Side-chain chemistry of a minibinder against the SH3 domain of Rho GTPase-activating protein 9

This site on the SH3 domain of human Rho GTPase-activating protein 9 poses a mixed chemical problem. Aromatic and aliphatic side chains lie among arginines, an aspartate and small polar groups, so a binder must cover nonpolar surface while accommodating charges that are costly to remove from water. All structures and binding effects described here are computed, and experiments might show something different.

Target sequence: PRGSQLCALYAFTYTGADGQQVSLAEGDRFLLLRKTNSDWWLARRLEAPSTSRPIFVPAAYMIEESI

Starting binder, 94 residues: SMTTKEMIQKLIDLLEEYLEKLEGGNKEAEERLKKLAKDFKEGKQSDFKIAMGLEQVAVMIIEKAPDDPELVKEVEEEGLGLVDAIFEKIKAEN

Computed backbone of the complex, before any changes:
Amino acid sequence: PRGSQLCALYAFTYTGADGQQVSLAEGDRFLLLRKTNSDWWLARRLEAPSTSRPIFVPAAYMIEESI
Amino acid sequence: SMTTKEMIQKLIDLLEEYLEKLEGGNKEAEERLKKLAKDFKEGKQSDFKIAMGLEQVAVMIIEKAPDDPELVKEVEEEGLGLVDAIFEKIKAEN
């Protein structure tokens, strides 16, 4: 199993490098793509199309679950 | 030997090359890369935030090239390898 799944513990909104807002809701689920650094992980929403862009999520707000 | 900013510029150049090789292109990735490169040149964002954006572009390229395993391997080994090196260098500079 290469990918872990993530579940957001808390809601969080931030503005990305491209100027767009990214909003997370409590309970949102993601596929973990890369642990970029200790604060930010690159992930993809599980319920989004596979062609959707990956987003950064705050690592401290996530629970990681291996499949 | 390379500075963080030199590594970032190299990554921007690599991503531009990968996008030219990508069959069908990826306009969203191209637009993002152009903005990141501009912001980097103008000093409008930290090296850290620029590098995060560039990682997003690299992954976007990989996910649009399922039928080009050589490009995928190149992006993973060279591109994402450089991303990792950039974050290690930024961490060392703290």

The starting binder lays helix 3 across target W40, L42, P54 and F56. Helix 2 faces the target loops carrying D18 and R53, while helix 4 meets target R34 and T36. Each variant is made from, and compared with, the best design so far, called the incumbent.

1. Predicted binding deteriorates slightly after mutation of K to E at position 49. The binder's lysine, on helix 3, rests against target A17, whereas glutamate only grazes it. The shorter side chain may cover this loop less well, and contacts gained elsewhere do not appear to compensate.

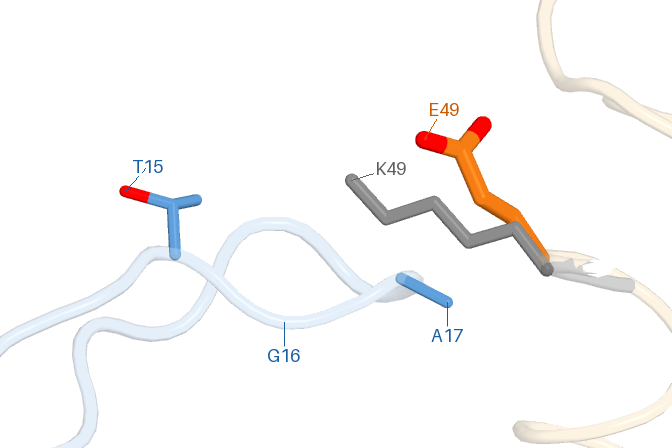
K to E at binder position 49, with the old side chain in gray, the new one in orange and target T15, G16 and A17 in blue. Dashes in these pictures mark polar contacts in a single prediction; only those that persist from model to model count as bonds in the text.

2. With K to L at position 49, computed affinity stands about level with that of the incumbent. Leucine also makes little contact with target A17, so reduced packing there cannot alone explain the glutamate result, which may involve charge. The starting design is retained.

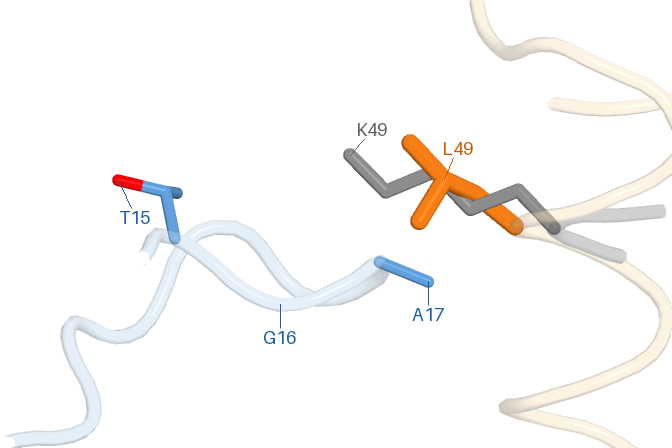
K to L at binder position 49, beside target T15, G16 and A17.

3. Changing D to V at position 39 is predicted to make a stronger binder. Both side chains, on helix 2, scarcely reach target A17. Elsewhere, binder R32 gains a hydrogen bond to target Q20, and binder Q45 loses one to the target A17 backbone. Removing a charge near the interface may help, but the contacts give no clear explanation. This variant becomes the incumbent.

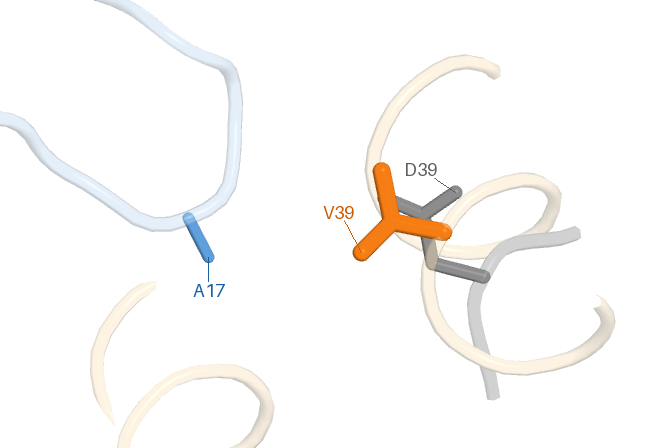
D to V at binder position 39, near target A17.

4. Modelled binding deteriorates sharply after Q to Y at position 56. The glutamine, on helix 3, hydrogen-bonds to the backbone of target P54 and lies against target F56. The tyrosine cannot be placed reliably, so the structural cause is uncertain.

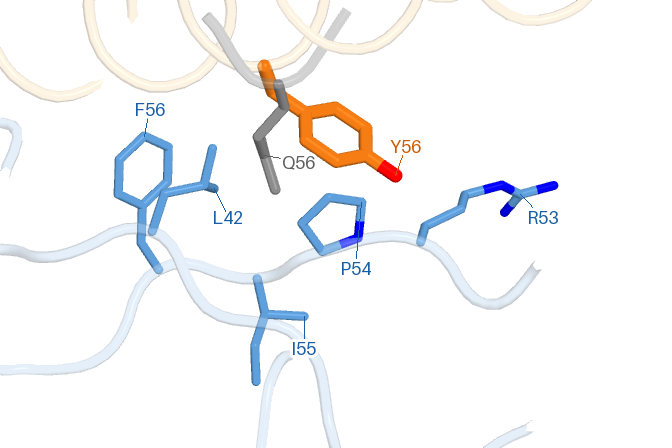
Q to Y at binder position 56, among target L42, R53, P54, I55 and F56.

5. After I to F at position 50, predicted affinity stands below that of the incumbent. The larger ring on helix 3 packs against target A17, which isoleucine hardly reaches, but binder F48 loses contact with target N37. Added bulk may shift how the helix sits.

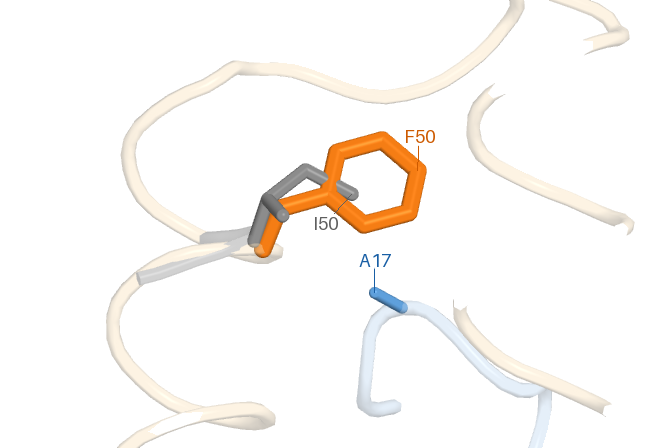
I to F at binder position 50, near target A17.

6. Combining E to T at position 55 with M to H at position 60 is expected to weaken binding. On helix 3, binder E55 forms a salt bridge with target R34, hydrogen-bonds to target T36 and packs against both, as well as target L42 and F56. Threonine keeps only the contact with target F56, and histidine gives up the methionine's packing on target P54. Either loss could be responsible.

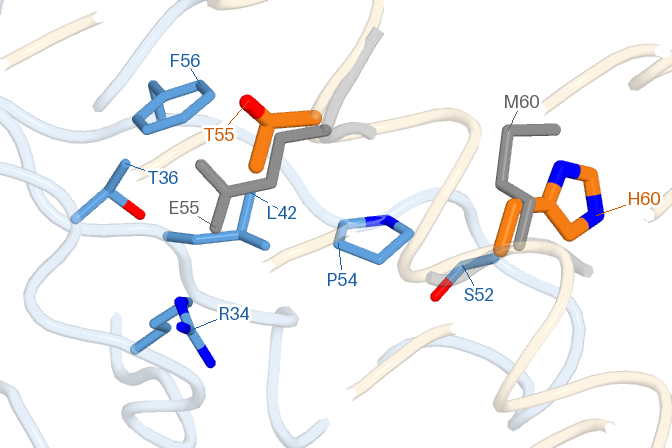
E to T at binder position 55 and M to H at position 60, with target R34, T36, L42, P54 and F56.

7. Computed binding deteriorates greatly after L to D at position 80. The aspartate, on helix 4, keeps the leucine's contact with target R34 and adds a salt bridge. However, packing is lost between binder E55 and target L42, and between binder Q56 and target F56. Because binder E55 and D84 already pair with this arginine, another carboxylate may crowd negative charge around it.

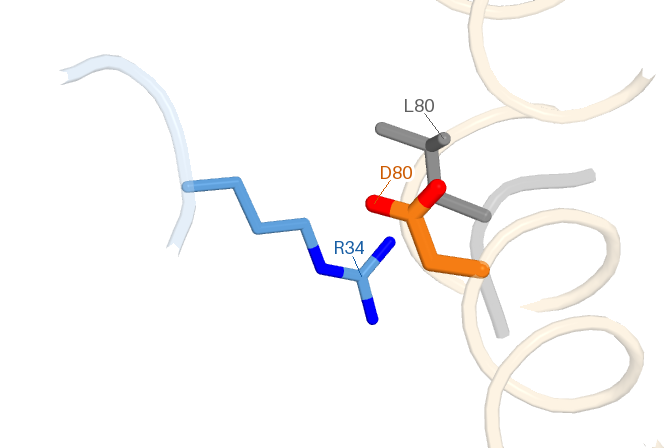
L to D at binder position 80, beside target R34.

8. With V to D at position 39 and K to Q at position 49, predicted affinity falls below that of the incumbent. The restored aspartate has no persistent target contact, and glutamine lacks the hydrogen bond that the incumbent's K49 makes to the target T15 backbone. Undoing variant 3 probably contributes, but the effects are not separated.

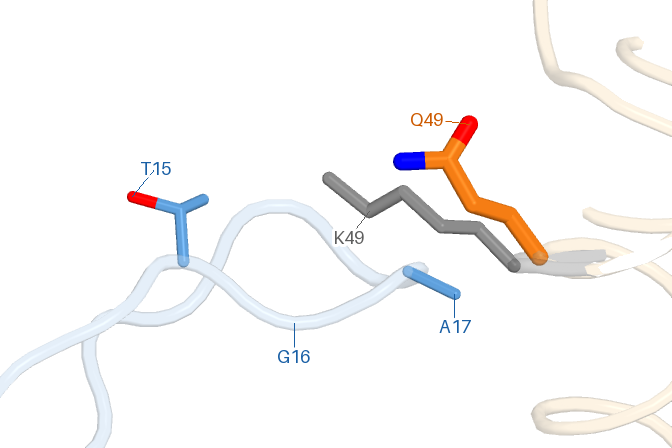
K to Q at binder position 49, beside target T15, G16 and A17.

9. Changing Q to W at position 56 leaves a weaker binder in the prediction. Tryptophan preserves the hydrogen bond to the target P54 backbone and lies against target R53 and P54, but loses target F56. Binder R32 and K49 also lose their hydrogen bonds to the target. Together with the tyrosine result, this suggests that large aromatic rings fit poorly here.

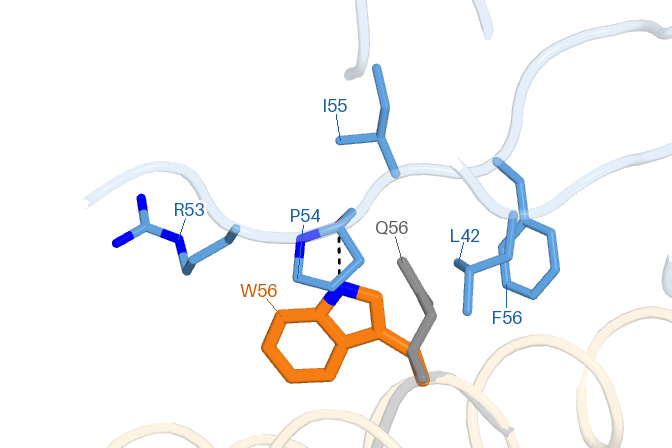
Q to W at binder position 56, among target L42, R53, P54, I55 and F56.

10. Predicted binding remains comparable after L to V at position 36 and V to F at position 59. The smaller residue on helix 2 withdraws from target A17. The phenylalanine on helix 3 keeps target L42 but exchanges target P54 for L33 and R34. Gains and losses may cancel, and the incumbent stays.

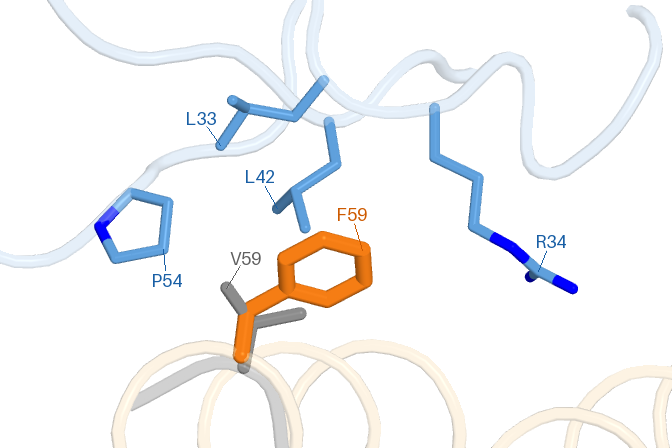
V to F at binder position 59, with target L33, R34, L42 and P54.

11. After R to L at position 32, computed affinity stands far above that of the incumbent. The arginine, on helix 2, forms a salt bridge with target D18 and a hydrogen bond with target Q20, but sits close to the positive charge of target R53. Leucine packs against target D18 and R53 without carrying a charge. Relief of repulsion and the added packing plausibly outweigh the lost polar bonds. The mutation is carried forward with binder V39.

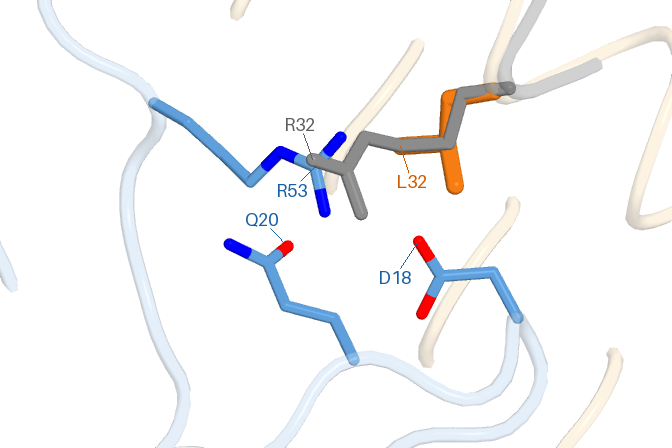
R to L at binder position 32, with target D18, Q20 and R53.

12. Changing V to W at position 83 is predicted to make a much weaker binder. The valine, on helix 4, has no lasting target contact. Tryptophan reaches target T36, but binder F48 leaves target N37 and W40, and binder E28 loses its salt bridge with target R53. The large ring may wedge part of the interface apart.

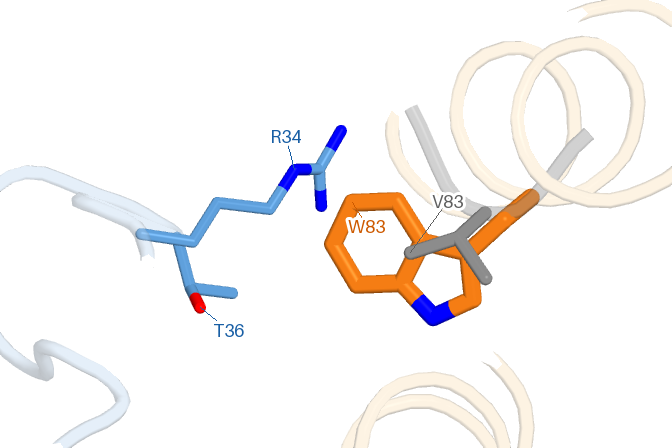
V to W at binder position 83, near target R34 and T36.

13. Modelled binding improves after E to D at position 28 and Q to I at position 56. The shorter acid on helix 2 loses the salt bridge with target R53. Isoleucine gives up the glutamine's hydrogen bond but extends its packing from target F56 to R53 and P54. A compact nonpolar group may suit this patch, although this variant alone cannot assign the credit. Both mutations enter the incumbent.

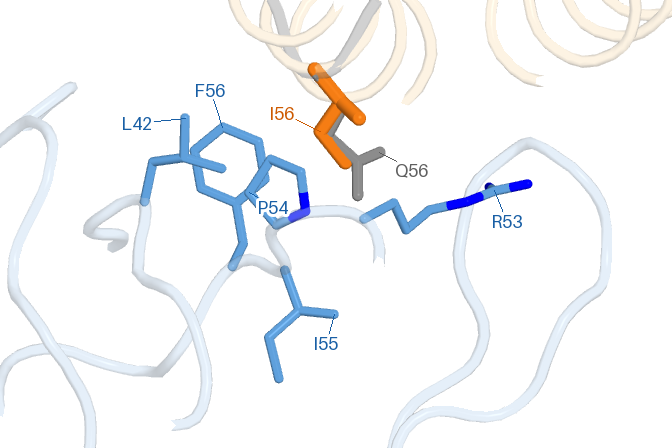
Q to I at binder position 56, among target L42, R53, P54, I55 and F56.

14. With K to N at position 35 and Q to L at position 45, expected affinity lies below that of the incumbent. Asparagine, on helix 2, loses the lysine's contact with target D18, while the loop residue at binder position 45 meets target A17 either way. Binder L32 also leaves target R53, and binder L36 leaves target A17. Helix 2 seems to loosen, though either mutation could be the cause.

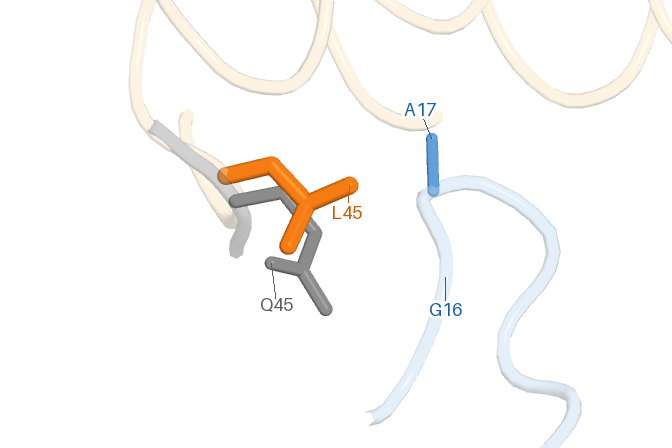
Q to L at binder position 45, beside target G16 and A17.

15. Introducing L to D at position 32 and K to Q at position 49 is predicted to weaken binding. Aspartate replaces the leucine's packing with a salt bridge to target R53, while glutamine here preserves the hydrogen bond to the target T15 backbone. Binder L36 and Q45 both lose target A17. The result fits a nonpolar preference at position 32 without isolating it.

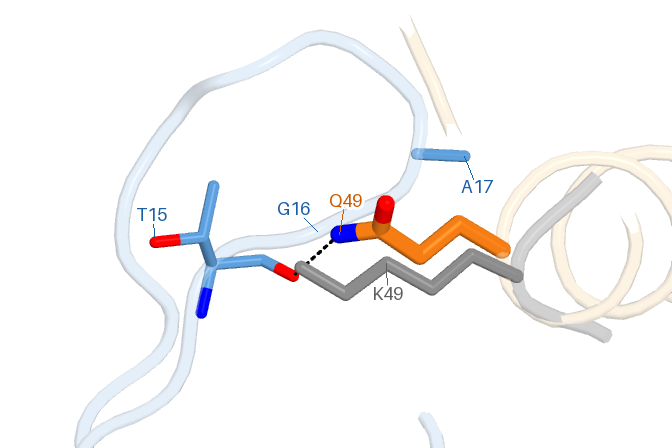
K to Q at binder position 49, with target T15, G16 and A17.

16. Computed binding deteriorates severely after E to F at position 55. Phenylalanine touches the same target residues as glutamate but cannot form the salt bridge to target R34 or the hydrogen bond to target T36. Binder L80 and D84 also lose their hold on that arginine. The carboxylate probably helps position target R34, which would also fit the threonine in variant 6.

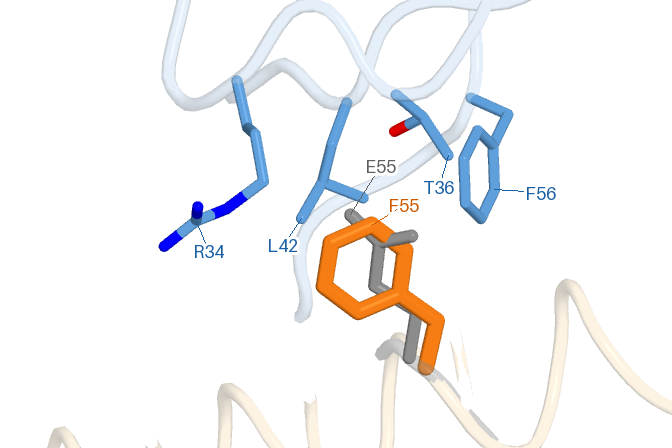
E to F at binder position 55, among target R34, T36, L42 and F56.

17. After I to Q at position 56, predicted affinity stands below that of the incumbent. Glutamine recovers its hydrogen bond to the target P54 backbone but loses the isoleucine's packing against target R53 and P54. Since binder D28 is unchanged, this reversal isolates a benefit from isoleucine and suggests that nonpolar coverage is worth more here than the hydrogen bond.

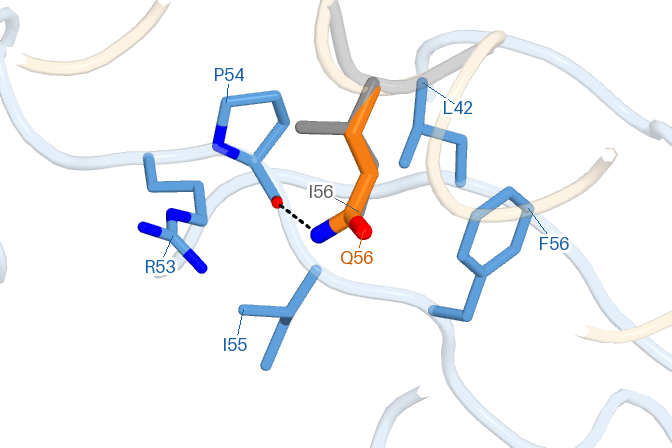
I to Q at binder position 56, among target L42, R53, P54, I55 and F56.

18. Changing E to W at position 63 is expected to leave a roughly equally good binder. This helix 3 residue trades a salt bridge with target R44 for packing against target R2. The salt bridge may contribute little, or the new contact may offset its loss. The incumbent is retained.

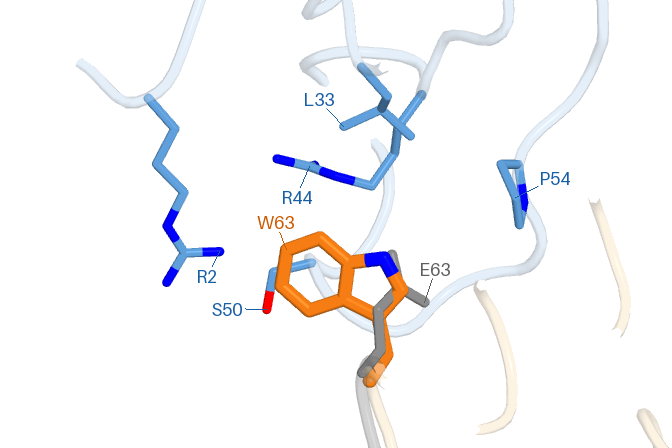
E to W at binder position 63, with target R2, L33, R44, S50 and P54.

The best design overall is variant 13, which is predicted to bind far better than the starting design and has a confidently modelled interface. It carries E to D at position 28, R to L at position 32, D to V at position 39 and Q to I at position 56.

Final binder sequence: SMTTKEMIQKLIDLLEEYLEKLEGGNKDAEELLKKLAKVFKEGKQSDFKIAMGLEIVAVMIIEKAPDDPELVKEVEEEGLGLVDAIFEKIKAEN

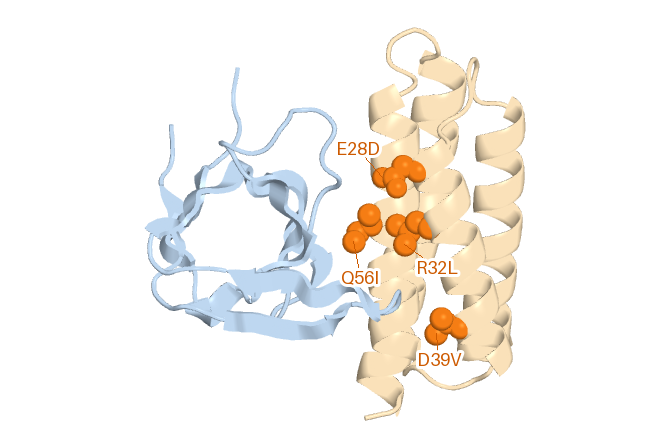
The final complex, with the target in pale blue, the binder in pale orange and the side chains that differ from the start as orange spheres.

The predictions favor an interface centered on binder helix 3, with nonpolar F48, M52 and V59 covering target W40, F56 and L42. Position 55 favors glutamate, which both packs and makes polar bonds with target R34 and T36, flanked by binder L80, D84 and F87. Around target R53 and P54, the preferred binder residues are aliphatic: leucine at 32 and isoleucine at 56. Valine is favored over aspartate at 39 despite little direct contact, while position 49 tolerates leucine and position 63 tolerates tryptophan.

The predictions disfavor a positive charge beside target R53, a further acid at binder position 80, and aromatic side chains at binder positions 50, 55, 56 and 83. A new salt bridge or packing contact is not enough to improve predicted binding, particularly when it displaces contacts that neighboring residues already make.